# Mutating a nanobody against a Corallincola N-acetyltransferase

The starting design is a 112-residue nanobody that sits against an N-acetyltransferase from Corallincola, using its framework as well as its three CDR loops.

Target sequence: MGTLCCSTRINYHPVNEQHLHALVALDSDPEVMRYINGGNPTPVQHYRERVLPRWQALAERASHLGFFVMEHQEDGRILGWVHNRPFVDAKGDETGELELGYRLFRCEWGQGYAKEAAAWVLNNSKQRKEASKLVAIAMPDNLASIAVMRHVGMSKEHSYTHATGVEVVKYSCQLD

Starting design: EVQLVESGGGLVQAGGSLRLSCVASGIDISDYAMAWYRQPPGNERDWVATIDGDILRYADSVKGRFTVSRDNAKNTLYLQMNSLEPEDTATYYCWDVDLQIWGQGTLVTVSS

The structures and the effect of every mutation are inferred from computer predictions, not measured. Numbering is sequential along each chain rather than by an antibody scheme, and residues belong to the nanobody unless marked as the target's.

CDR1 and CDR3 meet a helical patch bearing target His46, Arg50 and Arg54. CDR2 and framework Trp47 cover the turn around target Ala163 and Thr164, while framework Glu44, Arg45 and Trp102 meet the loop around target Lys91. Each mutant is built on and compared with the current lead, initially this design.

## Thr50→Ala

Q: Thr50 in CDR2 hydrogen-bonds to the backbone of target Ala163 and rests on target Thr164. What does alanine do here?

A: The predicted effect is positive, and this mutant becomes the current lead. Ala50 still touches target Thr164, and Trp47 now bonds to the target Ala163 backbone. A smaller side chain may let the turn settle against the framework.

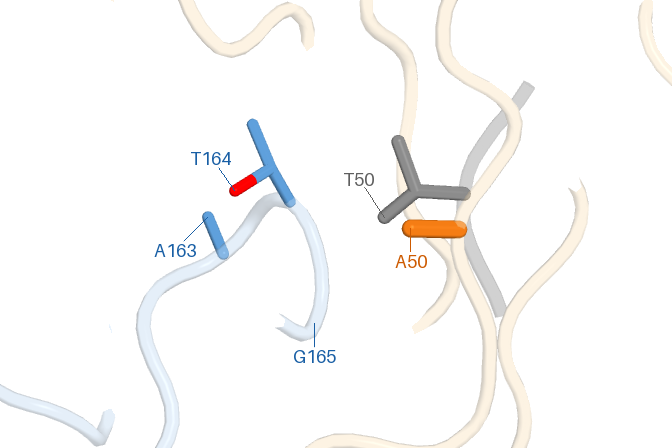
Thr50→Ala with target Ala163, Thr164 and Gly165, showing the old side chain in gray, the new in orange and the target in blue. Dashes in these pictures mark polar contacts in a single prediction; some don't hold up in repeat predictions, and the text doesn't count them.

## Ala35→Ser, Arg57→Leu, Asp96→Gln, Leu99→Asp

Q: Ala35 grazes target Ala163, Arg57 bonds to the target Thr164 backbone, and Asp96 and Leu99 engage target Arg50. What if all four change?

A: The mutant underperforms badly in silico and is dropped. No reliable pose emerges, possibly because two patches are disturbed at once.

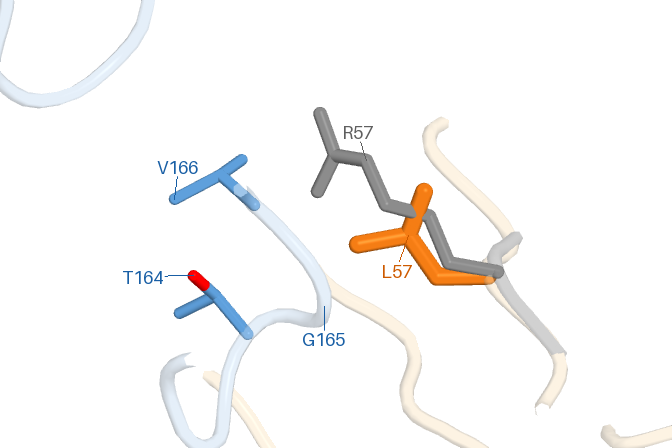
Arg57→Leu, laid onto the earlier pose, with target Thr164, Gly165 and Val166.

## Tyr32→Phe, Gln100→Arg

Q: Tyr32 in CDR1 lies against target His46 and Arg50, and Gln100 in CDR3 against target Val88. How do phenylalanine and arginine compare?

A: The modelled interface improves, and both are kept. Phe32 contacts target Arg50, Val51 and Arg54, although Asp96 and Leu99 lose target Arg50. Arg100 adds a salt bridge to target Glu99 and a hydrogen bond to the target Pro86 backbone, which may outweigh repulsion from nearby target Arg85. Neither mutation can be credited alone.

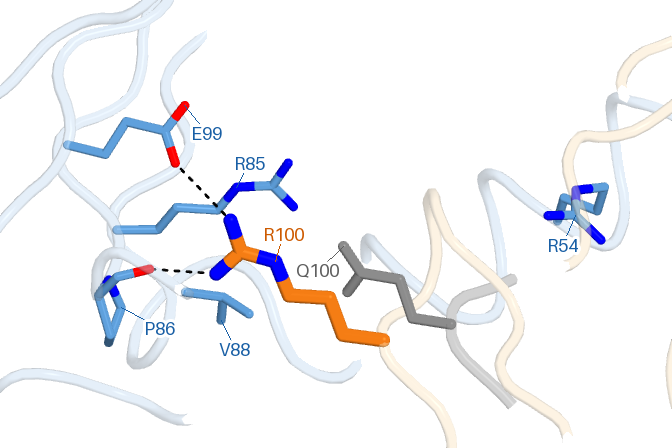
Gln100→Arg with target Arg85, Pro86, Val88 and Glu99.

## Asp31→Glu, Asp98→Glu

Q: Asp31 forms a salt bridge with target Arg50, while Asp98 only brushes target Arg54 and Arg85. Does lengthening both acids matter?

A: The pair is predicted to be neutral and is not adopted. Glu31 keeps its bridge and Glu98 gains one to target Arg54, so an extra charge pair need not bring an advantage.

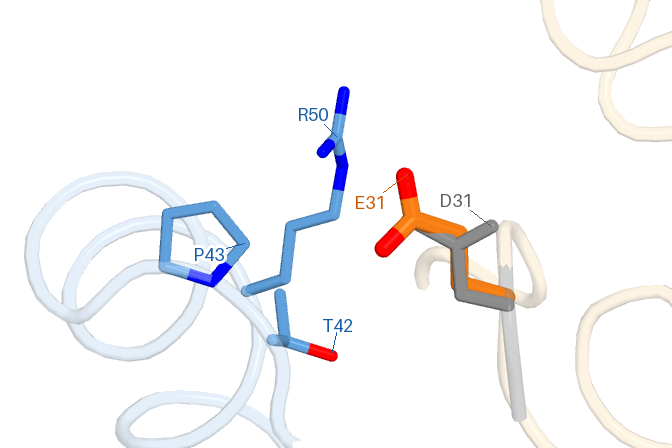
Asp31→Glu with target Thr42, Pro43 and Arg50.

## Asp28→Thr, Phe32→Pro, Ala33→Pro, Asp98→Glu

Q: Asp28 and Phe32 both contact target Arg50 and Arg54. Ala33 hardly reaches target Thr164, and Asp98 remains loosely engaged. What follows from changing them together?

A: This mutant outperforms the current lead in silico and replaces it. Glu98 hydrogen-bonds to target His46 and joins Asp96 in salt bridges to target Arg50, which Thr28, Pro32 and Leu99 also touch, while Asp31 lets go. Pro33 rests on target Thr164. The prolines may stiffen CDR1 and the longer acid may reach the helix more easily, but their contributions are not separated.

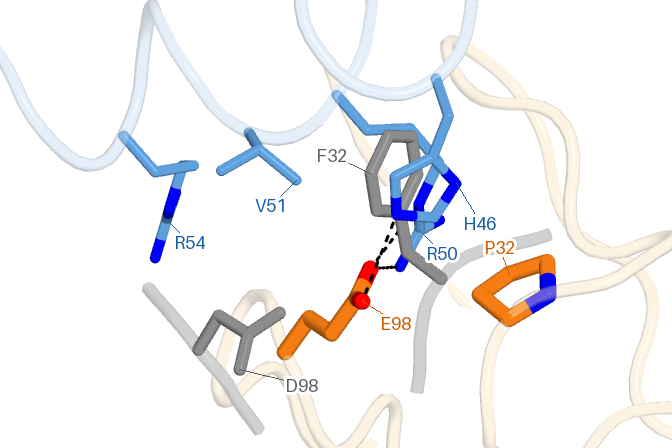
Phe32→Pro and Asp98→Glu with target His46, Arg50, Val51 and Arg54.

## Ala35→Tyr, Asp52→Leu, Val97→Ser, Arg100→Tyr

Q: Ala35 and Asp52 skim the target's turn, Val97 leans on target Ala163, and Arg100 pairs with target Glu99. How does this set fare?

A: It is predicted to be strongly deleterious and is discarded, with no dependable pose. Crowding at position 35 and the loss of arginine's charge are plausible causes.

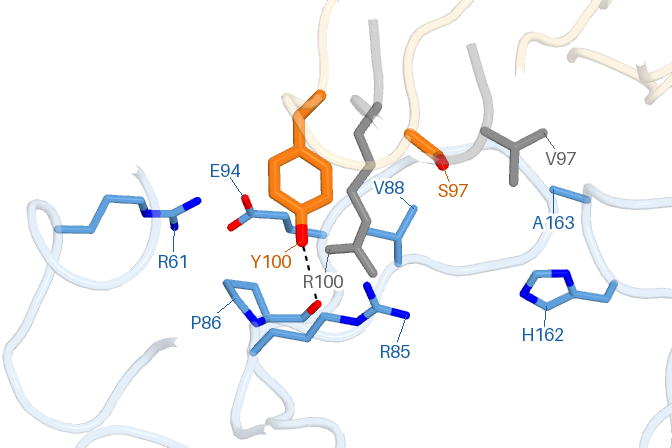
Arg100→Tyr and Val97→Ser with target Arg85, Pro86, Val88 and Ala163.

## Ile27→Trp, Asp96→Asn, Glu98→Pro, Arg100→Lys

Q: Ile27 grazes target Arg50, Asp96 and Glu98 form salt bridges with it, and Arg100 bridges to target Glu99. What is the effect of replacing them?

A: The predicted effect is sharply negative, so the current lead stays. The nanobody cannot be placed with confidence, perhaps because both acids facing target Arg50 are gone.

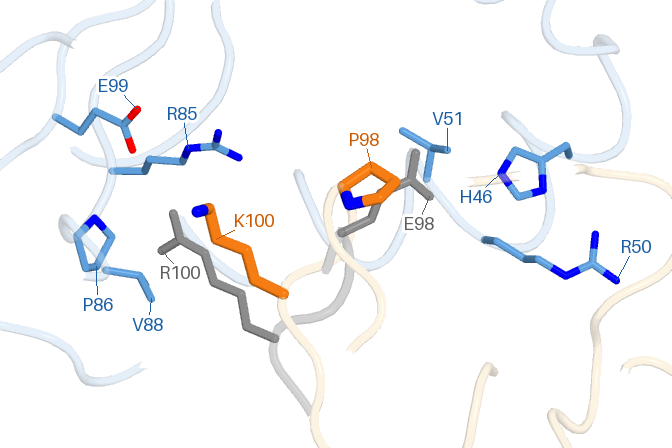
Arg100→Lys and Glu98→Pro with target His46, Arg50, Arg85 and Glu99.

## Asp52→Trp, Asp96→Ser, Val97→Gly, Leu99→Phe

Q: Asp52 brushes target Ile36 and Thr164. In CDR3, Asp96 pairs with target Arg50, Val97 touches target Ala163, and Leu99 lies along target Arg50 and Arg54. What happens when their sizes change?

A: The modelled interface deteriorates greatly, and the mutant is rejected. Trp52 contacts target Ile36, Asn37 and Thr164, and Phe99 preserves leucine's contacts, but Ser96 and Gly97 have no steady partner. The added bulk apparently cannot offset the CDR3 losses.

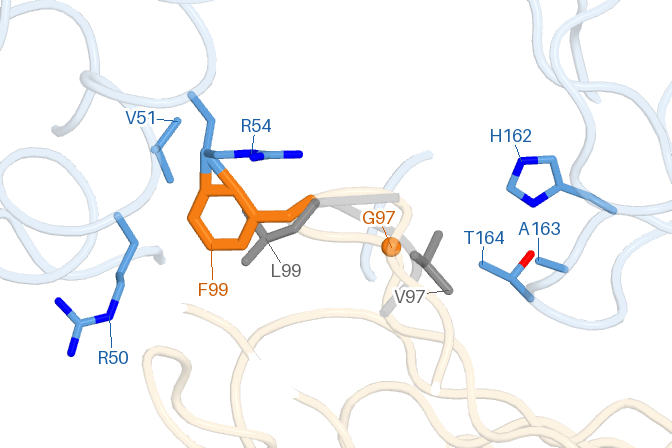
Leu99→Phe and Val97→Gly with target Arg50, Arg54 and Ala163.

## Ala50→Thr, Glu98→Asp

Q: Ala50 sits on target Thr164, and Glu98 engages target His46 and Arg50. What if both revert to the starting residues?

A: The mutant underperforms by a wide margin in silico and is set aside. Thr50 takes the bond to target Ala163 back from Trp47, and the shorter Asp98 scarcely reaches the helix. Either could contribute.

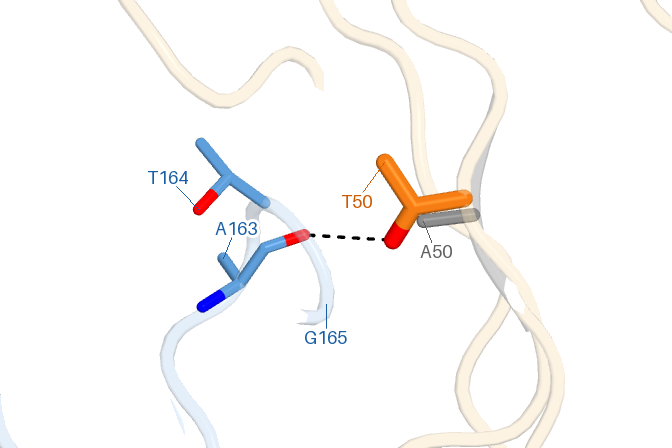
Ala50→Thr with target Ala163, Thr164 and Gly165.

## Ile29→Val, Arg57→Val, Asp96→Asn, Leu99→Ile

Q: Asp96, Leu99 and, faintly, Ile29 touch target Arg50, while Arg57 spans target Thr164 to Val166. How do the replacements perform?

A: They are predicted to be highly deleterious, and none is kept. Val29, Asn96 and Ile99 all lose target Arg50, and Val57 retains only target Gly165. Lost charge and shorter reach are likely reasons.

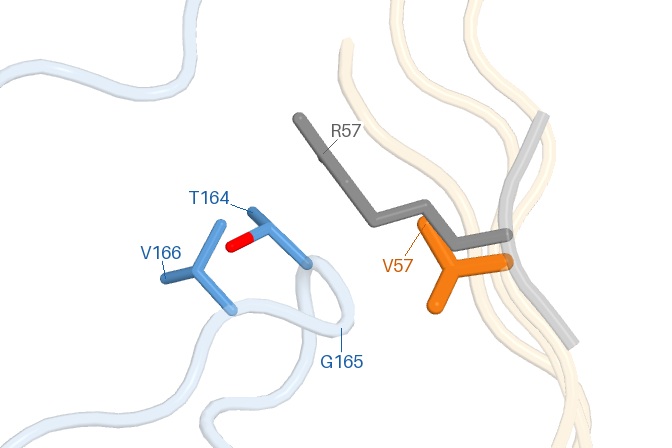
Arg57→Val with target Thr164, Gly165 and Val166.

## Asp96→Glu

Q: Asp96 forms a salt bridge with target Arg50. What does the same charge do on a longer side chain?

A: The predicted effect is negative, and aspartate stays. Glu96 finds no stable contact, and the Thr28 backbone bond to target Arg50 disappears. Geometry seems to matter here as well as charge.

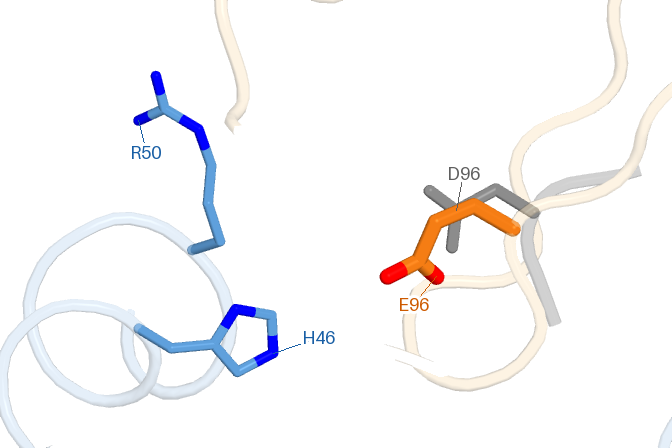
Asp96→Glu with target His46 and Arg50.

## Thr28→Ile, Pro32→Tyr, Ala50→Thr, Glu98→Asp

Q: Thr28, Pro32 and Glu98 surround target Arg50, and Ala50 meets target Thr164. Where does this combination lead?

A: The modelled interface deteriorates markedly, leaving the current lead in place. Tyr32 still touches target Arg50, but Ile28 and Asp98 lose their bonds to it, and Thr50 again bonds to target Ala163. The two reversions already tried as a pair may account for much of the decline.

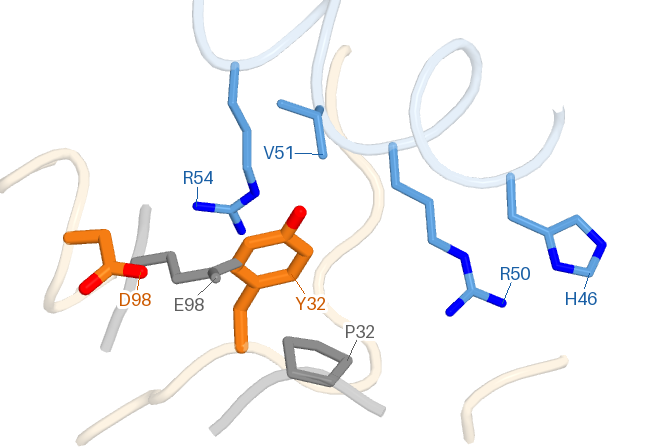
Pro32→Tyr and Glu98→Asp with target His46, Arg50, Val51 and Arg54.

## Thr28→Asp, Pro32→Arg

Q: The Thr28 backbone bonds to target Arg50, and Pro32 presses against the same residue. What do charges do at these CDR1 sites?

A: A large negative effect is predicted, and the pair is dropped. Asp28 only grazes target His46, Arg32 has no lasting contact, and Asp96 loses its salt bridge. The positively charged helix may repel another arginine.

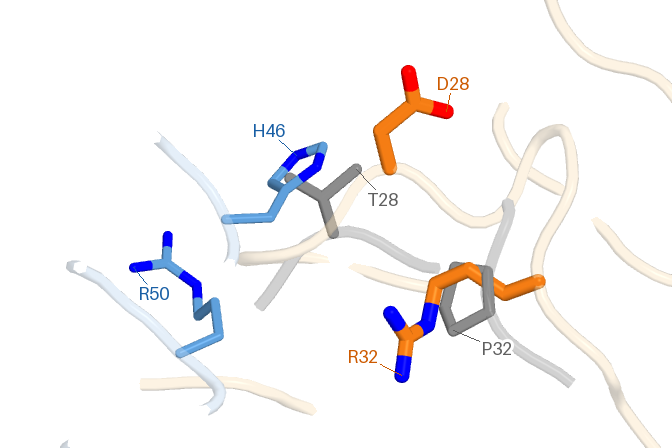
Pro32→Arg and Thr28→Asp with target His46 and Arg50.

## Ala35→Thr

Q: Ala35 makes only slight contact with target Ala163. What does threonine change?

A: It is predicted to be neutral, so alanine remains. Thr35 adds a hydrogen bond to the target Ala163 backbone, which may merely repay the cost of taking its hydroxyl out of water.

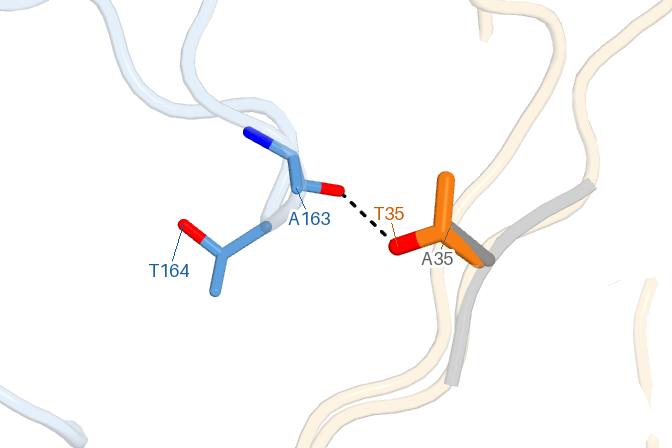
Ala35→Thr with target Ala163 and Thr164.

## Ala50→Gln, Arg100→Gln

Q: Ala50 touches target Thr164, and Arg100 bonds to target Pro86 and Glu99. How does glutamine suit both places?

A: In silico the mutant underperforms severely, and it is not retained. With no trustworthy pose, crowding at position 50 and the missing salt bridge are only candidate explanations.

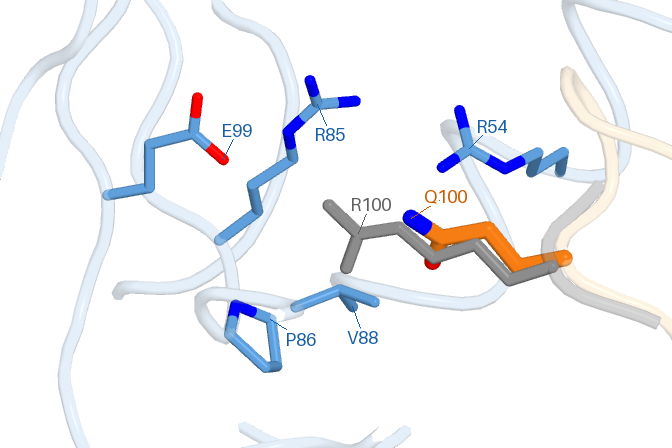
Arg100→Gln with target Arg85, Pro86, Val88 and Glu99.

## Ala35→Asn

Q: Ala35 still lies just within reach of target Ala163. What about asparagine?

A: This mutation is predicted to be very deleterious and is rejected. No convincing pose is found. Since threonine is tolerated, the longer amide may simply not fit.

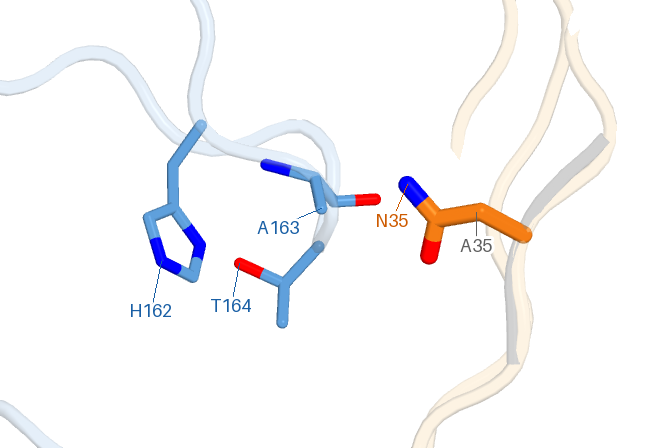
Ala35→Asn, laid onto the earlier pose, with target His162, Ala163 and Thr164.

## Pro33→Leu

Q: Pro33 in CDR1 rests against target Thr164. How does leucine compare?

A: The modelled interface deteriorates steeply, and proline stays. Leu33 touches the same residue, so the contacts do not explain the result. Proline's compact ring may help shape the loop.

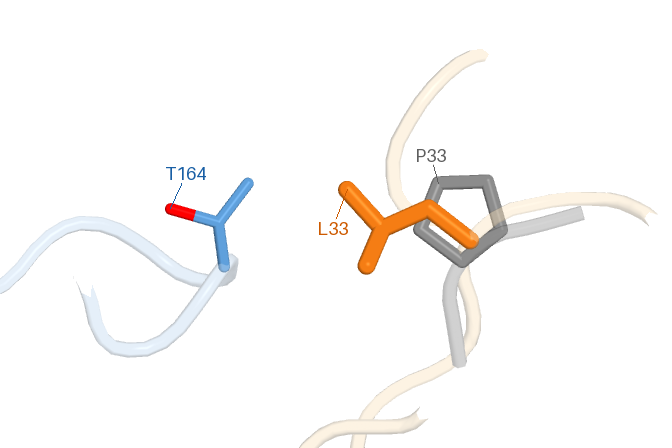
Pro33→Leu with target Thr164.

## The final design and what this target wants

The best design carries Asp28→Thr, Tyr32→Pro, Ala33→Pro, Thr50→Ala, Asp98→Glu and Gln100→Arg. It far outperforms the start in silico and has a confidently predicted interface, though real binding is untested.

Final design: EVQLVESGGGLVQAGGSLRLSCVASGITISDPPMAWYRQPPGNERDWVAAIDGDILRYADSVKGRFTVSRDNAKNTLYLQMNSLEPEDTATYYCWDVELRIWGQGTLVTVSS

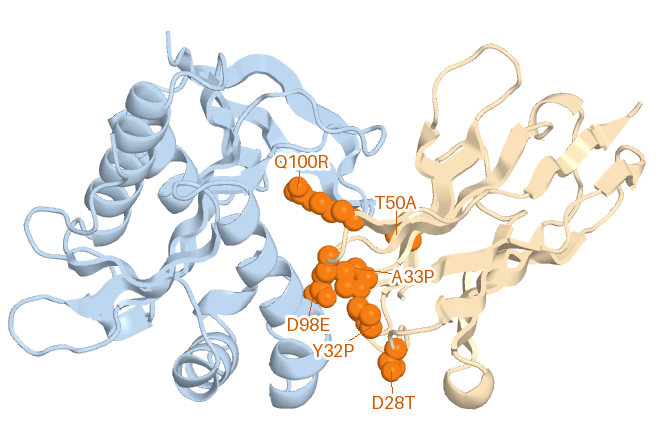
The final complex, with the target pale blue, the nanobody pale orange and side chains that differ from the start as orange spheres.

Around target Arg50, the predictions favor acids of particular lengths, Asp96 and Glu98, beside nonpolar Pro32 and Leu99. At the turn around target Ala163, they favor compact side chains, with Ala50, Pro33 and alanine or threonine at 35, while Trp47, Arg57 and Val97 supply backbone hydrogen bonds or packing. Arg100 offers a positive charge to target Glu99, and framework Glu44 and Arg45 complement target Lys91 and Asp93.

Single mutations argue against Glu96, Asn35, Leu33 and Thr50. Less directly, the combined mutants suggest avoiding the loss of the CDR3 acids, the replacement of Arg57 or Arg100, and a positive charge at position 32.